# A nanobody against a Chamaesiphon DUF4351 protein

The binder, a nanobody, covers two helices and an adjoining loop of the DUF4351 domain-containing protein from Chamaesiphon sp., a surface that mixes leucines with acidic and small polar residues. All structures and outcomes here are computed predictions, untested by experiment.

Target: MNLSPLYLEQIDIATQKGRNEEGKSLMIRMLTRKLGKLDADSIELINSLSLESIESLGDALLDFNTTDDLTAWLDKSLSGIQ

Starting nanobody: QVQLVESGGGLVQTGGSLRLSCAASGRTSTIKMTGWFRQAPGKEREFVSSIIWALGIPFYANSVKGRFTISRDNAKNTVYLQMNSLKAEDTAVYYCAAIVTGITGFRRPERYDYWGQGTQVTVSS

Predicted complex (target, then binder):
């Protein structure tokens, strides 16, 4: 089976997208265990995060104590990029 | 401090389309999220769609996914709601609203800091 360079690129893109979705799912589970049930709005916002932002959330969650810490983080991270 | 003015409502037949506009003025640089809500007679105001001002990331109520599209024109400080494949159930007063203090809680009407006066959309068969 000969795989074209374009086909191999499409497989890599799909694999990376799958890893991002898995990271978001794991993050939601970890946050739920640490903070309790999350609002649907917060879950939607987490699902809109870039990979870089998911990694930053992973670092930040170590310091979270309440869901207010999560909402403050989301407000800061997603309301302005520049 | 922020004023919102909706336009583009009207009477349209089932299956038709309308585009609503929400023009923002005043301290528009403080806007973090702009959303659309609607209220039919005898019903509570319900979430339709929203967009994160800085990132352009949209959200939709399940009832309008695939039919409605929200977009933003930065140069005009205007948010649009393109409504396609309209149904009688879409008949309502449509309100534009803005959050200036964040983006969390964007599906709840009480979260929004500023509101427009509303524009009537009527879908007839």
């Amino acid at each position: 089976m000969n795989l074209s360079p374009l086909y191999l690129e499409q497989i890599d893109i799909a694999t990376q997208k799958g890893r991002n979705e898995e990271g978001k799912s794991l993050m939601i589970r970890m946050l739920t265990r640490k903070l309790g049930k999350l609002d649907a709005d917060s879950i939607e916002l987490i699902n809109s995060l870039s990979l870089e932002s998911i990694e930053s959330l992973g670092d930040a969650l170590l310091d979270f104590n309440t869901t207010d810490d999560l909402t403050a983080w989301l407000d800061k991270s997603l309301s302005g990029i520049q | 401090q922020v004023q919102l003015v909706e336009s583009g409502g009207g009477l349209v037949q089932t299956g038709g389309s309308l585009r609503l506009s929400c023009a923002a003025s005043g301290r528009t640089s403080t806007i973090k999220m702009t959303g659309w809500f609607r209220q039919a007679p005898g019903k509570e105001r319900e979430f339709v769609s929203s967009i994160i001002w800085a990132l352009g990331i949209p959200f939709y109520a399940n009832s309008v996914k695939g039919r409605f599209t929200i977009s933003r024109d930065n140069a005009k400080n205007t948010v649009y709601l393109q409504m396609n494949s309209l149904k009688a159930e879409d008949t309502a007063v449509y309100y534009c609203a803005a959050i200036v203090t964040g983006i969390t809680g964007f599906r709840r009407p009480e979260r929004y800091d500023y509101w427009g006066q509303g524009t009537q959309v009527t879908v007839s068969s």

Numbering is sequential along each chain, not by an antibody scheme. All swaps are in the binder.

## CDR3 and its neighbours along the helices

The first variant combines A54G, I57V and G105F. In CDR2, Ala54 grazes target Ser79 and Gly80, and Ile57 rests on target Ser48. In CDR3, Gly105 brushes target Asp41. Predicted binding improves over the start, and this becomes the working design.

Phe105 lies against target Asp39 and Thr71, while CDR2 eases off target Ser48 and Leu78. The ring plausibly covers surface that glycine leaves bare, though its contribution is not isolated.

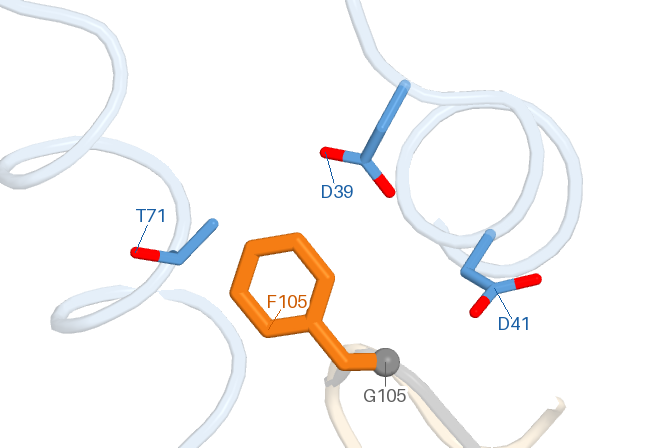
G105F beside target Asp39, Asp41 and Thr71, with the old residue gray, the new one orange and the target's blue. Throughout, dashed lines are the polar contacts of just the one model drawn; the text follows the consensus of the predictions, so the two can differ.

Next come K32R and R107N. Lys32 in CDR1 meets target Ser79, and Arg107 forms salt bridges with target Asp41 and Glu44. With these swaps, modelled binding appears diminished. Asn107 only skims target Ala40 and Asp41, and binder Arg111 loses its bridge to target Asp75. These losses may outweigh the gains, which include a bridge from binder Arg108 to target Asp39.

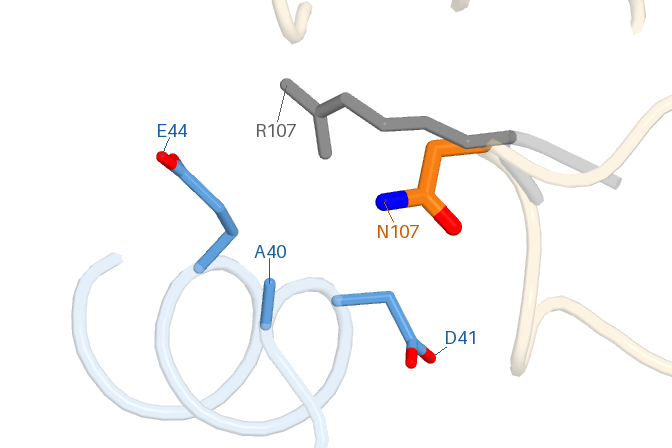
R107N with target Ala40, Asp41 and Glu44.

F59Y, T101V and G102Y replace a ring lying on target Glu44 and Leu45 and two residues grazing target Asp75. The predicted complex is much looser than the working design's. Tyr59 hydrogen-bonds to target Ser48, Val101 has no steady partner, and Tyr102 presses on target Asp75, perhaps displacing binder Arg111, whose bridge disappears.

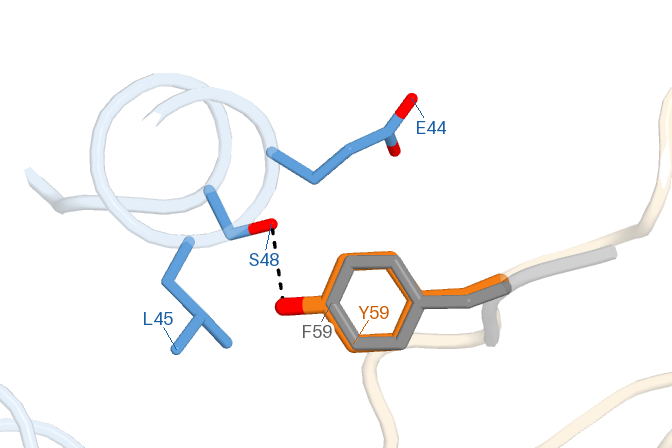
F59Y with target Glu44, Leu45 and Ser48.

## The contacts around target Leu45 and Asp75

I103V and T104H change two residues whose backbones hydrogen-bond to target Asp75. Ile103 covers target Leu45, Leu78 and Ser79, while Thr104 nestles against target Thr71 and Leu74 and adds a side-chain bond to Asp75. Predicted binding deteriorates sharply. No reliable placement emerges, possibly because histidine is too bulky for the threonine's site.

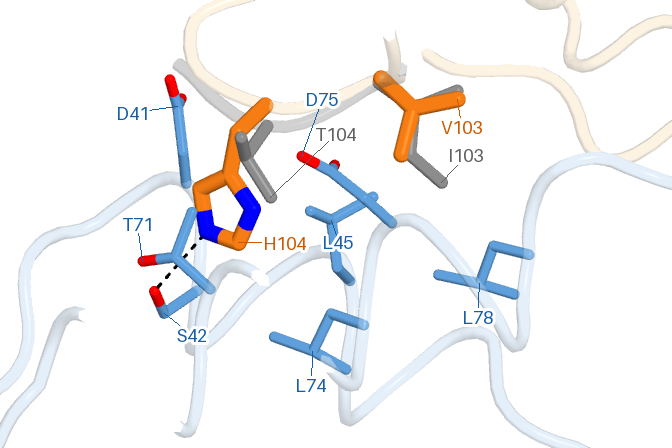
T104H and I103V with target Asp41, Leu45, Thr71, Leu74, Asp75 and Leu78.

Another variant pairs I103V, at that same leucine contact, with T34I, where Thr34 has no steady target partner. Modelled binding appears enhanced, and both swaps enter the working design.

Val103 keeps both leucines and its backbone bond, and binder Thr104 now reaches target Leu45. The smaller valine may let the loop settle closer, although Ile34, still out of contact, could act indirectly. This points to histidine as the previous variant's problem.

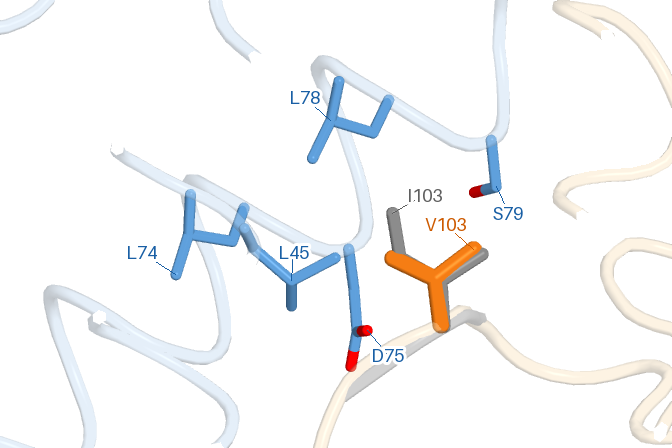
I103V with target Leu45, Leu74, Asp75, Leu78 and Ser79.

F59H and R107S follow. Phe59 now lies across target Glu44, Leu45 and Ser48, and Arg107 bridges target Asp41 and Glu44. The complex is predicted to be tighter, so both swaps are carried forward.

His59 touches its partners only lightly. Ser107 gives up the salt bridges but holds target Asp41 through backbone and side-chain hydrogen bonds. A short hydroxyl side chain may be easier to fix in place than arginine, but the contacts do not clearly explain the gain.

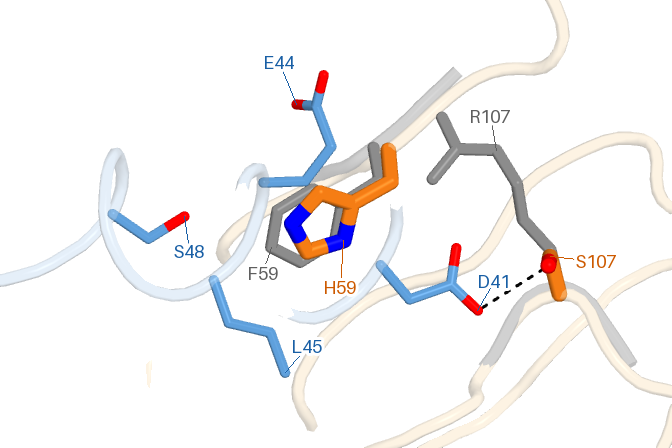
F59H and R107S with target Asp41, Glu44, Leu45 and Ser48.

L55F, V57L and T104Q alter light contacts with target Leu78 and Ser48, along with the threonine bonded to target Asp75. Computed binding falls far below the working design's. Both CDR2 residues make fuller contact, but Gln104 loses the side-chain bond and leaves target Leu45 and Leu74. Binder Arg111 also loses its bridge. Glutamine seems too long to stand in for threonine.

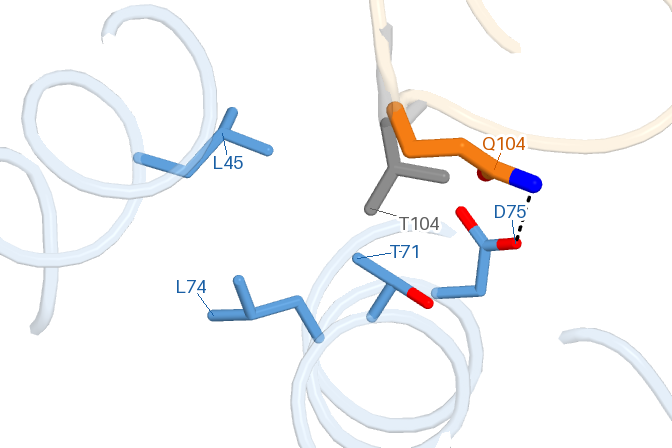
T104Q with target Leu45, Thr71, Leu74 and Asp75.

L55P and T104I revisit the leucine near target Leu78 and the threonine on target Asp75. In their presence, predicted binding is greatly diminished. Pro55 and Ile104 both lean on target Leu78, while binder Val103 loses both leucines and its backbone bond. Isoleucine branches like threonine but is larger and lacks the hydroxyl, which probably unsettles the loop.

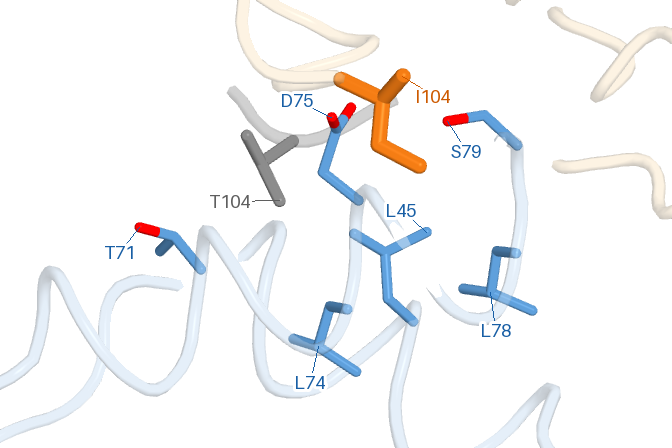
T104I with target Leu45, Thr71, Leu74, Asp75, Leu78 and Ser79.

## The patch at target Asp39 and Thr71

F105Y and S107R change the ring on target Asp39 and Thr71 and the serine bonded to target Asp41. The modelled complex is much looser. Arg107 recovers its salt bridges, but Tyr105 loses target Asp39. The added hydroxyl may fit poorly, though the return to arginine could share the cost.

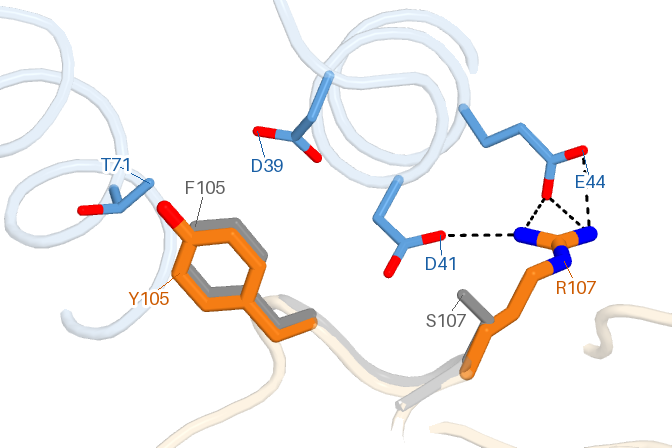
F105Y and S107R with target Asp39, Asp41, Glu44 and Thr71.

The same ring swap, F105Y, next accompanies V57R, where Val57 skims target Ser48. Predicted binding deteriorates steeply. The binder finds no dependable position, so contacts offer no explanation. Tyrosine is the shared suspect in these two variants, without being tested alone.

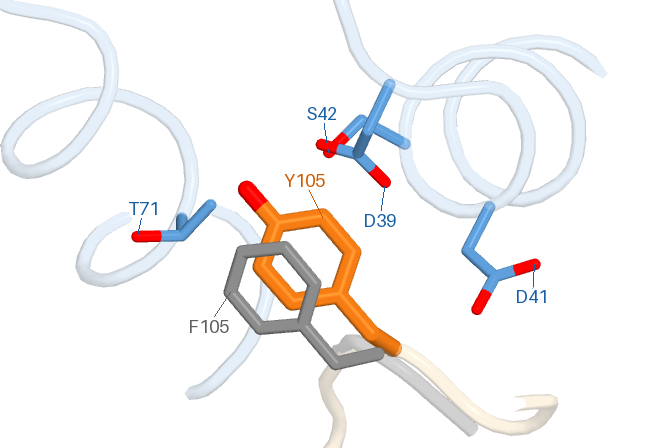
F105Y laid onto the earlier design's pose, with target Asp39, Asp41, Ser42 and Thr71.

G102K and F105L replace a glycine grazing target Asp75 and Ser79 and the ring over target Asp39 and Thr71. Computed binding appears much weaker, and the placement is uncertain. Lysine may crowd the loop, as tyrosine might have at 102, while leucine lacks the ring's broad face.

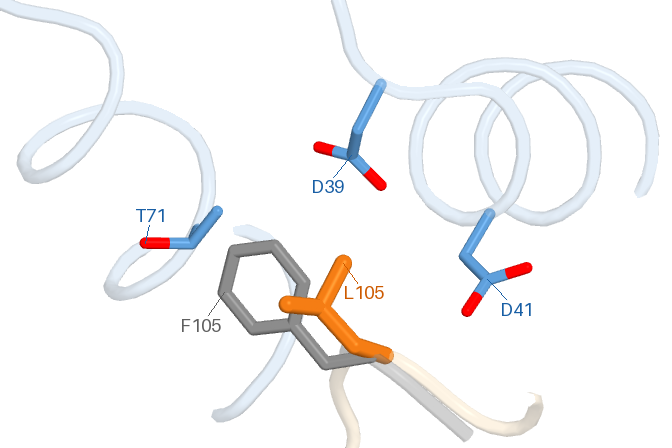
F105L laid onto the earlier design's pose, with target Asp39, Asp41 and Thr71.

K32E, H59N and F105S alter the lysine on target Ser79, the histidine near target Glu44, Leu45 and Ser48, and the same ring. The complex is expected to be far looser. No trustworthy arrangement emerges. Glutamate may be repelled by this acidic surface, and serine would cover little of the ring's patch.

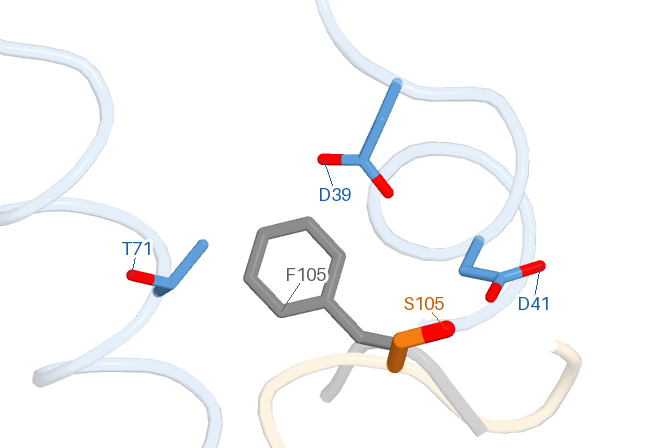
F105S laid onto the earlier design's pose, with target Asp39, Asp41 and Thr71.

## Along the target helix from Thr71 to Ser79

K32Y and R111K change the contact with target Ser79 and the salt bridge to target Asp75. Predicted binding drops far below the working design's, with no settled pose. Lysine keeps the charge at 111 but may lack arginine's reach and bonding geometry. Losing the positive charge at 32 could matter too.

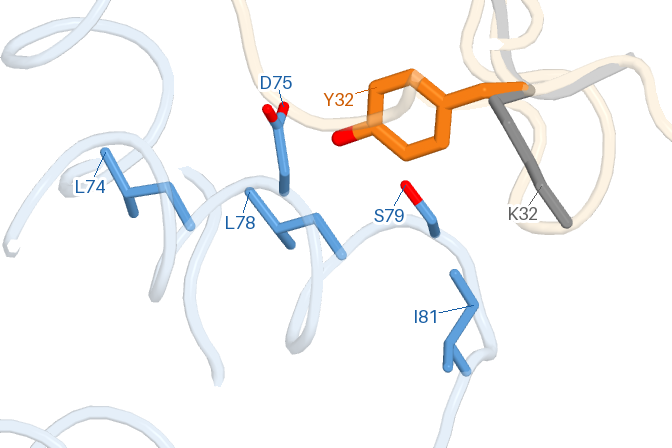
K32Y laid onto the earlier design's pose, with target Leu74, Asp75, Leu78, Ser79 and Ile81.

H59F and V103I restore starting residues at two positions near target Leu45, while F105D replaces the ring on target Asp39 and Thr71. With all three, modelled binding appears greatly diminished. The binder cannot be placed with confidence, and repulsion between its Asp105 and target Asp39 and Asp41 is a plausible cause.

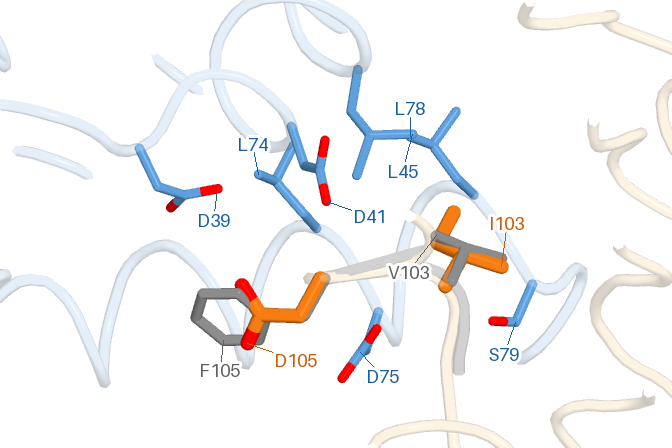
V103I and F105D laid onto the earlier design's pose, with target Asp39, Asp41, Leu45, Asp75 and Leu78.

V103I and F105L exchange the valine on target Leu45 and Leu78, and the ring on target Asp39 and Thr71, for other hydrophobic residues. The predicted complex is looser. Ile103 keeps the valine's contacts, but Leu105 leaves target Thr71 and only brushes Asp39 and Asp41. Binder Lys32 also slips off target Ser79. The missing ring is the likelier cause.

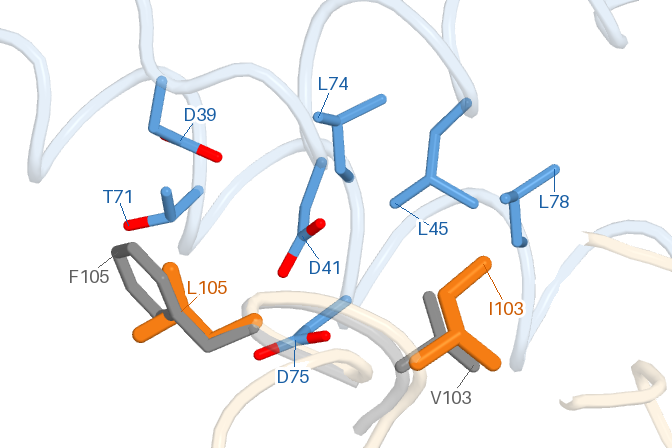
V103I and F105L with target Asp39, Asp41, Leu45, Thr71, Asp75 and Leu78.

L55W, F105M and R111M change the light touch on target Leu78, the same ring, and the bridge to target Asp75. Computed binding deteriorates greatly. Trp55 rests on target Leu78 and hydrogen-bonds to its backbone, but Met105 merely grazes target Asp41 and Thr71, and Met111 has no steady partner. Added CDR2 contact apparently cannot offset the CDR3 losses.

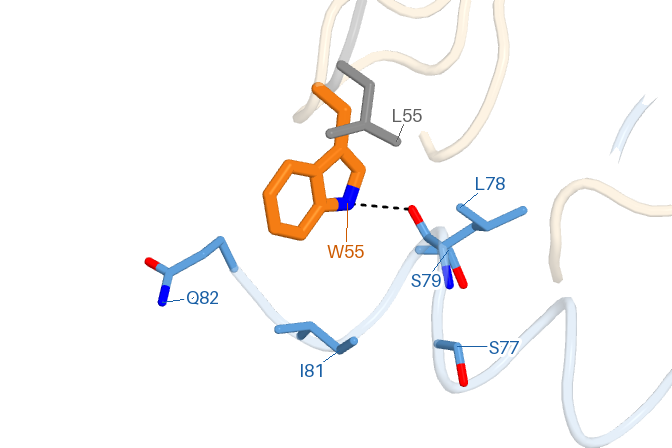
L55W with target Ser77, Leu78, Ser79, Ile81 and Gln82.

## The whole interface

The best design carries T34I, A54G, I57V, F59H, I103V, G105F and R107S. It is predicted to bind far better than the start, with a confidently modelled interface.

Final nanobody: QVQLVESGGGLVQTGGSLRLSCAASGRTSTIKMIGWFRQAPGKEREFVSSIIWGLGVPHYANSVKGRFTISRDNAKNTVYLQMNSLKAEDTAVYYCAAIVTGVTFFSRPERYDYWGQGTQVTVSS

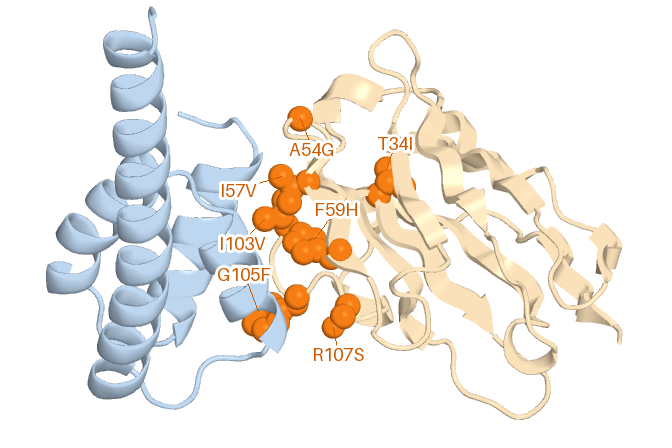
The final complex, with the target pale blue, the binder pale orange and side chains that differ from the start as orange spheres.

The predictions favor an interface carried by the binder's CDR3. Position 103 suits a compact hydrophobic residue, valine, on target Leu45 and Leu78. Position 104 suits threonine, which fits closely and hydrogen-bonds to target Asp75. Position 105 favors phenylalanine across target Asp39 and Thr71, since every variant replacing it fares worse. Binder Phe106, never varied, covers target Asp41, Glu44 and Leu45, and serine suffices at 107 to hold that aspartate. Binder Arg111 on target Asp75 and binder Lys32 on target Ser79 supply positive charge.

The predictions argue against larger residues at 102 or 104, acidic residues at 32 or 105, and extra CDR2 contact that comes at CDR3's expense. Because every variant combines swaps, these preferences for single positions remain inferences.